# Side-chain swaps in a minibinder against RPAC2

The target is RPAC2, a subunit of DNA-directed RNA polymerases I and III from Drosophila melanogaster.

Target sequence: MGALAELAGDEKNGEGSRTFVFTNEGHTLGNALKTIIARYPEVDFCGYTIPHPTEQKLHFRIQSRRDRAIDILKRGLEDLEGLCDHTIVTFEKEMAEFNAMKVEN

Starting binder sequence: SEEEYARRLADTVRENYSGLRFLNSAEFYQVVLNAVRAWLAAPESDYDEVKRQLRRDFIRFLASQ

Predicted structure:
């Protein structure tokens, strides 16, 4: 994952509302992360923009009345990575079992 | 069969992430089935690429939800 920053001036909005800037990321991460985070019960709003497509920067906004936006973001990134990793590990295990039954003597 | 292995794999992921209802979709099953088919058609030297393709396809699936 590329560099992560918060937008300047965002600190005036309280800890529950922040916009994060990801470098070298685009629509794929933006949509996938939104899919995960938008389902959390503590999240009031989650969305993203790419204000300058040529700069390859993703502006990702989280708003919550209950929890800190940074903590929600960290949870979302961990959950996204975990879901992907689990799917790949599960695939590896199933294919290893299949290969064991498809033994080449 | 290919379909049987894809169904088992999809069900295993769904069970572990039961709160994510979009994993119940036919679209997710198709992502898994495509990966199983690619694995069965590929030589062992390509297995890492099959896994990388599955990761890309799965992320695209997530991005479409």
């Amino acid at each position: 994952m590329g560099a992560l920053a918060e937008l300047a001036g965002d600190e005036k909005n309280g800890e529950g509302s922040r916009t994060f800037v990801f470098t070298n990321e685009g629509h794929t991460l933006g949509n996938a992360l939104k899919t995960i985070i938008a389902r959390y019960p503590e999240v009031d709003f989650c969305g993203y923009t790419i204000p300058h497509p040529t700069e390859q920067k993703l502006h990702f906004r989280i708003q919550s009345r209950r929890d800190r936006a940074i903590d929600i973001l960290k949870r979302g990134l961990e959950d996204l990575e975990g879901l992907c990793d689990h799917t790949i590990v599960t695939f590896e295990k199933e294919m290893a079992e299949f290969n064991a039954m498809k033994v080449e003597n | 069969s290919e379909e049987e292995y894809a169904r088992r794999l999809a069900d295993t992921v769904r069970e572990n992430y039961s709160g994510l209802r979009f994993l119940n979709s036919a679209e997710f099953y198709q992502v898994v089935l495509n990966a199983v088919r690619a694995w069965l058609a590929a030589p062992e030297s390509d297995y890492d690429e099959v896994k990388r393709q599955l990761r890309r396809d799965f992320i695209r699936f997530l991005a479409s939800q």

Every structure here is predicted, and every verdict on binding is computed from those structures rather than measured.

## Binder helices 1 to 3

Does W39→L weaken or strengthen the starting binder's predicted grip? It weakens it greatly. In binder helix 3, W39 lies against the target's F91, M95 and N99, whereas with leucine the binder cannot be placed reliably. The broad indole ring probably covers this surface better than a smaller side chain can. The starting design remains the parent, the best so far, on which each new design is built.

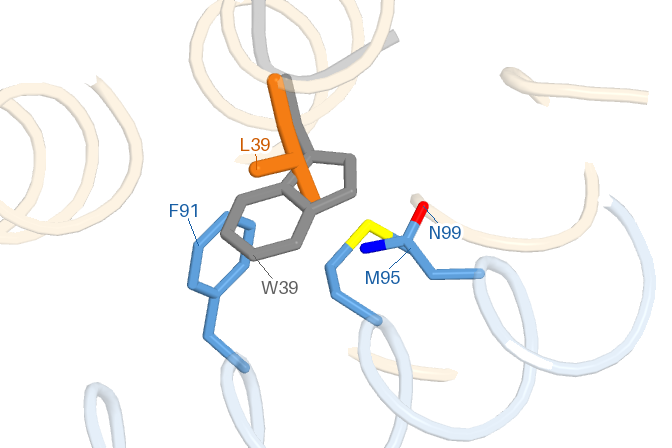
W39→L beside target F91, M95 and N99, with the old side chain gray, the new one orange and target residues blue. The close-ups each come from a single predicted structure, whose polar contacts are dashed; the description keeps to bonds found in a majority of the models.

Is the V13→S design predicted to bind more tightly than the parent? No, less tightly. In helix 1, V13 rests on target T87 and T90, while serine instead hydrogen-bonds to target H86. The new bond apparently does not repay the lost packing against the threonines, and binder L9 also loses touch with target F91.

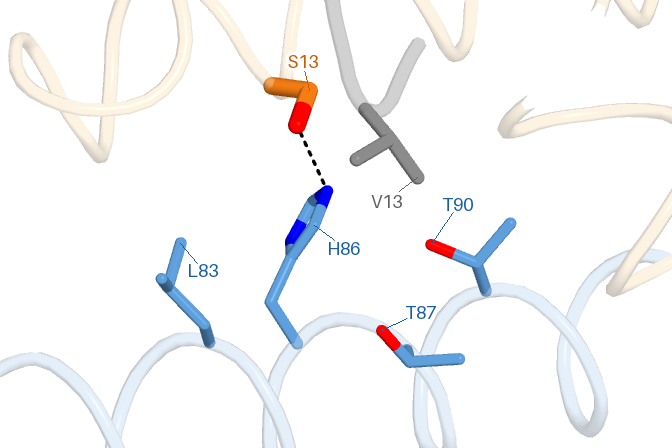
V13→S with target L83, H86, T87 and T90.

Can F22→A/L40→P/R60→E be regarded as beneficial for modelled binding? No, it is detrimental. F22 in helix 2 covers target T35 and R39, but alanine only grazes R39. Proline in helix 3 trades L40's contact with target F98 for a backbone hydrogen bond to target N99, and E60 in helix 4 gains a hydrogen bond to target T28. Lost packing or proline's strain on a helix could be responsible, but the swaps cannot be judged separately.

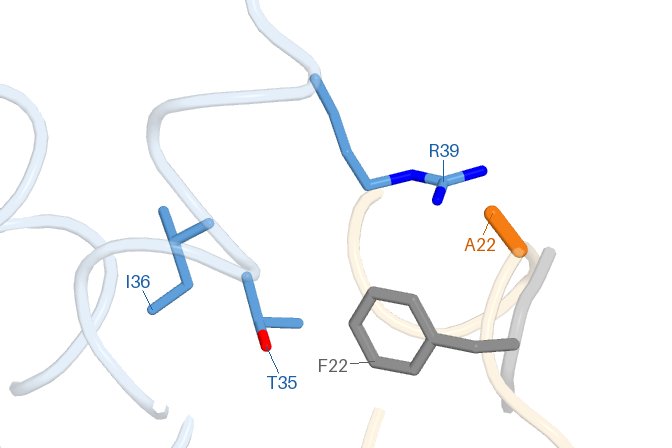
F22→A near target T35, I36 and R39.

Is the Y5→W design a stronger predicted binder than the parent? No, weaker. Y5 in helix 1 meets target F98 and M101, and tryptophan keeps both while reaching E94 and E97 too. The contacts do not explain the decline.

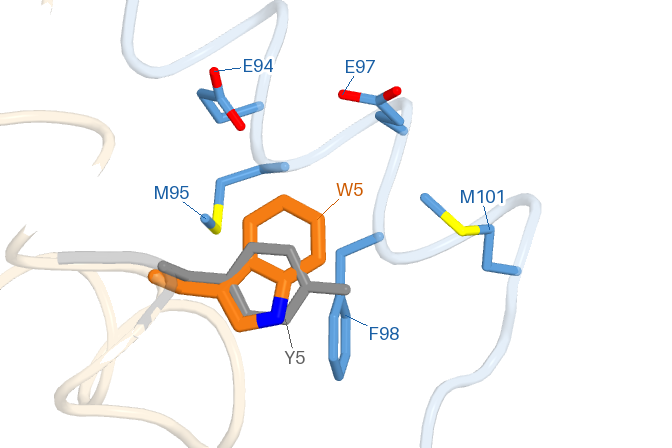
Y5→W among target E94, M95, E97, F98 and M101.

## Around target T28 and C84

Is G19→I/F58→I/R60→E expected to make a poorer binder than the parent? No, a better one, and it becomes the new parent. Where glycine makes no lasting contact, I19 in helix 2 reaches target T35, I36 and R39. In helix 4, I58 keeps phenylalanine's contacts with target C84 and T87 but not L83, and E60 hydrogen-bonds to target T28, where arginine has no regular partner. The added nonpolar surface and the hydrogen bond may both help, though no single swap can take the credit.

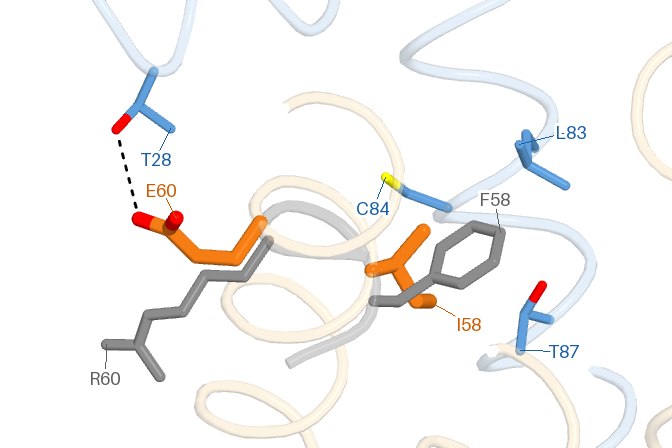
F58→I/R60→E with target T28, L83, C84 and T87.

Does I59→A loosen or tighten the modelled hold on the target? It loosens it severely. I59 in helix 4 sits against target C84, and the alanine design has no dependable bound arrangement. Isoleucine's bulk may help seat this helix or support the binder's own fold.

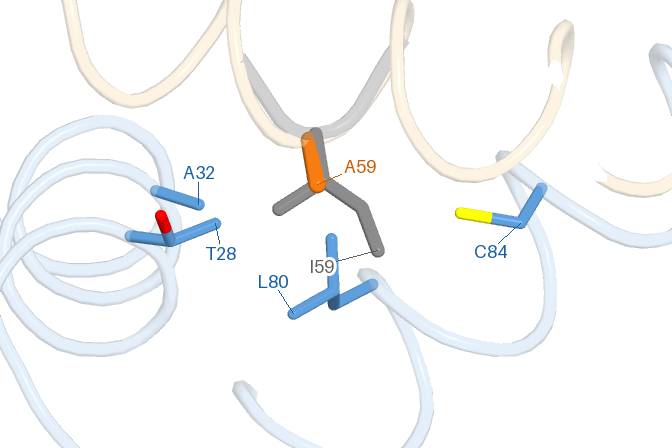
I59→A near target T28, A32, L80 and C84.

## Around target F91

Should the L9→D design bind more tightly, according to the prediction? No, far less tightly. L9 in helix 1 nestles against target T90, F91 and E94, and with aspartate no convincing complex emerges. A negative charge is probably costly to bury beside an aromatic ring and an acidic glutamate.

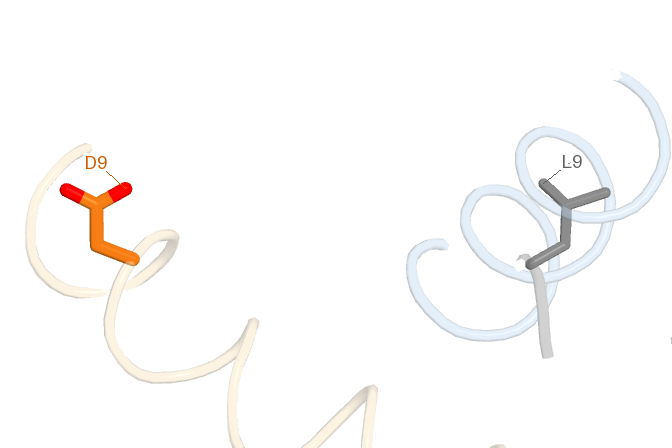
L9→D, with the old binder laid onto the new pose and no target residue near enough to draw.

Does W39→L benefit predicted binding in the current parent? No, it is detrimental. Leucine retains tryptophan's contacts with target F91 and M95, adding F98 and a backbone hydrogen bond to K102, but binder L9 loses target E94 and binder L54 loses target I88. The penalty is milder than in the starting design, perhaps because the rest of this interface compensates.

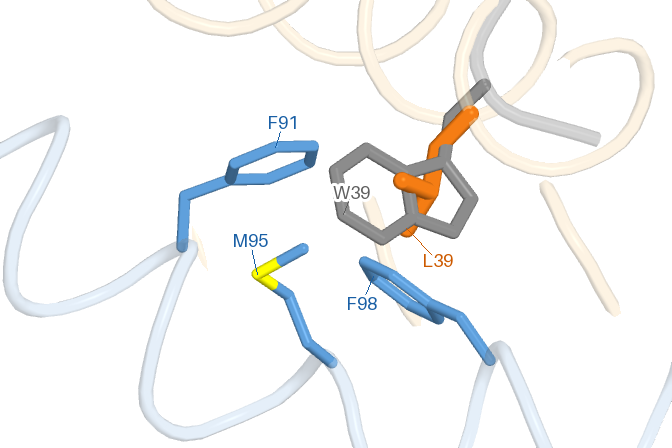
W39→L beside target F91, M95 and F98.

## Around target D85 and H86

Does I19→L/V36→I/R55→V give a stronger predicted binder? No, a much weaker one. L19 in helix 2 keeps target I36 but loses T35 and R39. In helix 3, the new isoleucine keeps target M95 but loses F91. V55 in helix 4 still touches target C84 and I88, but cannot form arginine's salt bridge to D85. Each swap gives something up, so the cause could be shape, charge or both.

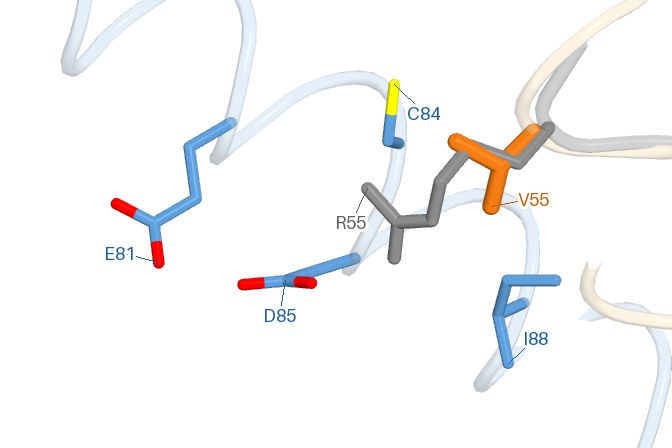
R55→V with target E81, C84, D85 and I88.

Is the Y17→H design a poorer binder in the prediction? No, it is better, and the swap is carried forward. In the loop after helix 1, Y17 lies against target G82, L83 and H86 and hydrogen-bonds to the G82 backbone. Histidine stays on L83 and H86 and bonds to H86 instead. The smaller polar ring seems to suit this spot, even though binder I19 loses target T35 and I36.

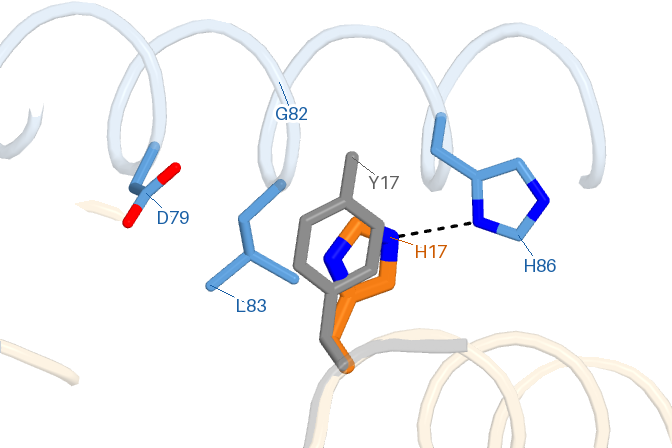
Y17→H beside target D79, G82, L83 and H86.

## Target F98, T28 and the surface between

Is the Y5→F/L9→Q/V36→F design expected to bind more tightly than the parent? No, much less tightly. F5 keeps target F98, and F36 keeps target F91 and M95. Q9 stays on target T90 and F91, loses E94 and hydrogen-bonds to the T87 backbone. Meanwhile, binder V50 and K51 come away from target F91. A polar amide or an extra ring may disturb the packing there, but neither is tested alone.

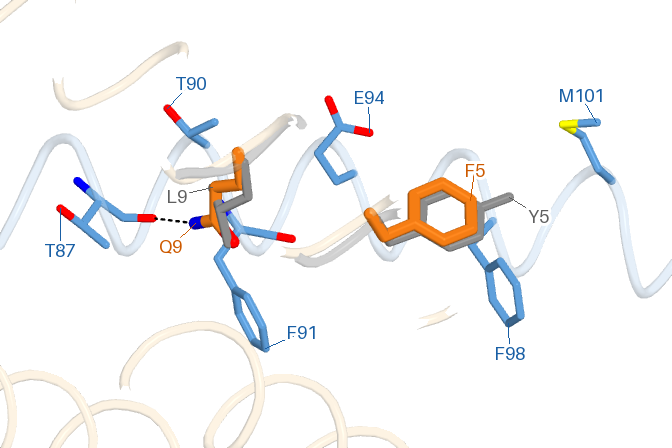
Y5→F/L9→Q with target T87, T90, F91, E94, F98 and M101.

Can L40→A be counted as beneficial for predicted binding? Yes, slightly, and this design becomes the parent. Alanine in helix 3 touches target F98 as leucine does, while binder E2 now reaches F98 and binder W39 hydrogen-bonds to target N99. The smaller side chain may let its neighbours settle closer.

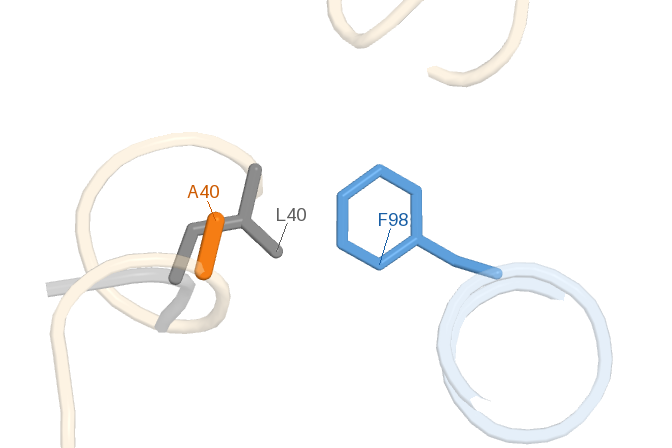
L40→A next to target F98.

Does E60→Q weaken or strengthen the computed grip? Neither, it is essentially unchanged, and the parent keeps E60. Both side chains hydrogen-bond from helix 4 to target T28, although glutamine does not pack against it. The negative charge therefore appears dispensable.

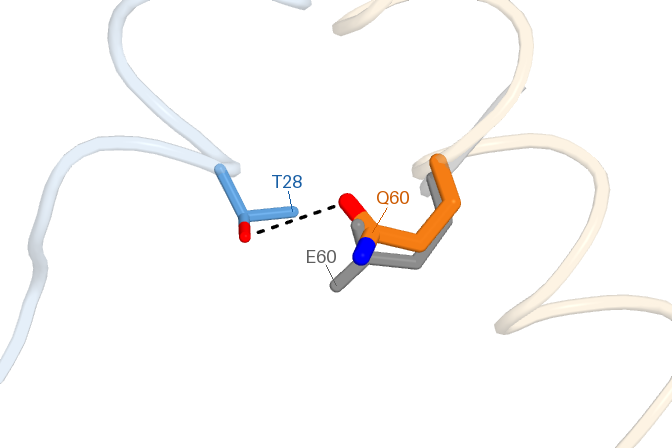
E60→Q next to target T28.

Is the Y5→V design modelled to bind more tightly than the parent? No, about as tightly, so Y5 stays. In this parent, tyrosine spans target E94, M95, E97 and F98, whereas valine touches only M95 and F98. A compact nonpolar contact seems sufficient, which fits with tryptophan's earlier failure to help.

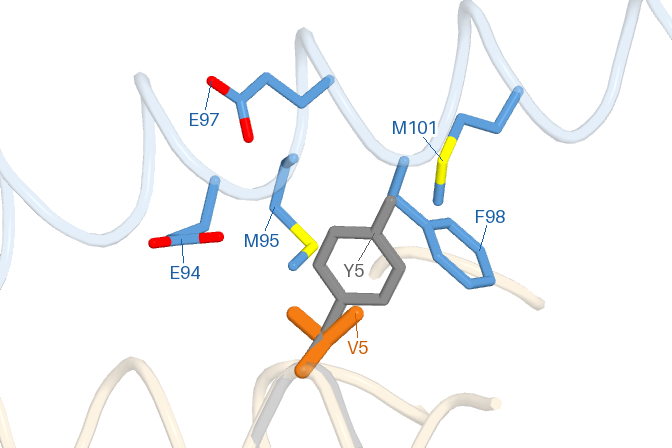
Y5→V among target E94, M95, E97, F98 and M101.

Is Y5→A/R8→E/H17→Y predicted to give a poorer binder? Yes, a far poorer one. Neither A5 nor E8 keeps a stable contact, so helix 1 loses the tyrosine's packing and arginine's salt bridges to target E94 and E97, which may now repel E8. Y17 hydrogen-bonds to the target's G82 backbone instead of H86. That reverses an earlier gain and probably contributes, though each swap's share is unknown.

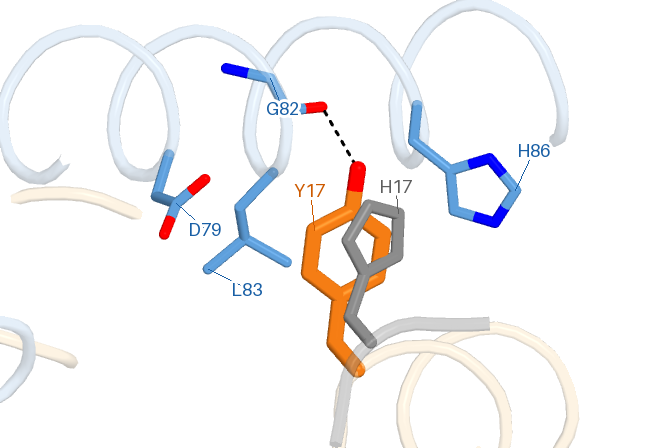
H17→Y beside target D79, G82, L83 and H86.

## The middle of binder helix 4

Does I58→L loosen or tighten the predicted grip? Neither, it is much the same, and the parent retains I58. Leucine keeps target C84 and T87 while losing L83, so either aliphatic shape seems acceptable. Binder I59 also loses target C84 at no evident cost, suggesting that this contact alone does not explain the I59→A result.

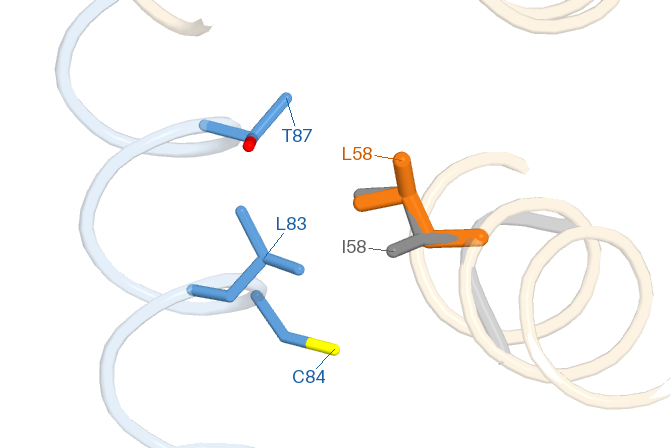
I58→L with target L83, C84 and T87.

Is the L54→W design expected to bind more tightly than the parent? No, far less tightly. L54 fits against target I88 and F91, and tryptophan keeps both and adds T87. These local contacts do not explain the drop. Binder Y5 shifts its packing from target E94 and E97 to F91 and M101, hinting that the large ring displaces the helices around it.

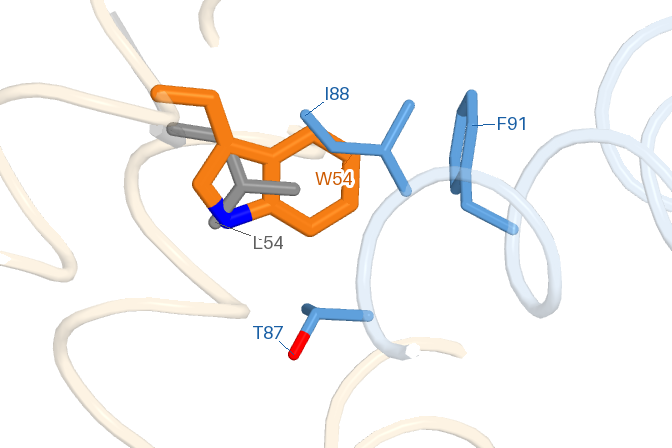
L54→W beside target T87, I88 and F91.

## The whole interface

The best design overall carries Y17→H/G19→I/L40→A/F58→I/R60→E and is predicted to bind far better than the starting design.

Final binder sequence: SEEEYARRLADTVRENHSILRFLNSAEFYQVVLNAVRAWAAAPESDYDEVKRQLRRDIIEFLASQ

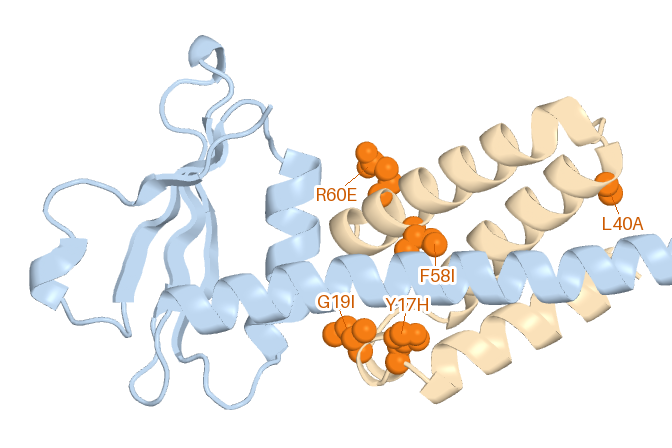
The final complex, with the target pale blue, the binder pale orange and the side chains that differ from the start as orange spheres.

The predictions favor a well-fitted nonpolar surface along the target helix that runs through L83 to F98. Around target F91, they prefer leucine at binder positions 9 and 54 and a broad tryptophan at 39. Further along, they prefer valine to serine at binder position 13, facing target T87, and isoleucine to alanine at 59, near target C84. Binder position 58 accepts isoleucine or leucine. Near target F98, modest side chains suffice: alanine is slightly preferred to leucine at binder position 40, and valine does about as well as tyrosine at 5.

Among polar contacts, the predictions favor histidine at binder position 17, facing target H86, and accept glutamate or glutamine at 60, facing target T28. The best design also keeps binder R8 paired with target E94 and E97, binder R55 with target D85, and binder I19 and F22 against target R39, although the evidence for these comes only from combined swaps.

The changes to avoid, by these predictions, are an acidic residue at binder position 9, serine at 13, trimming W39 or I59, and tryptophan at 5 or 54. What they favor is a side chain whose size and polarity match its site, since touching more of the target is no guarantee of a better design.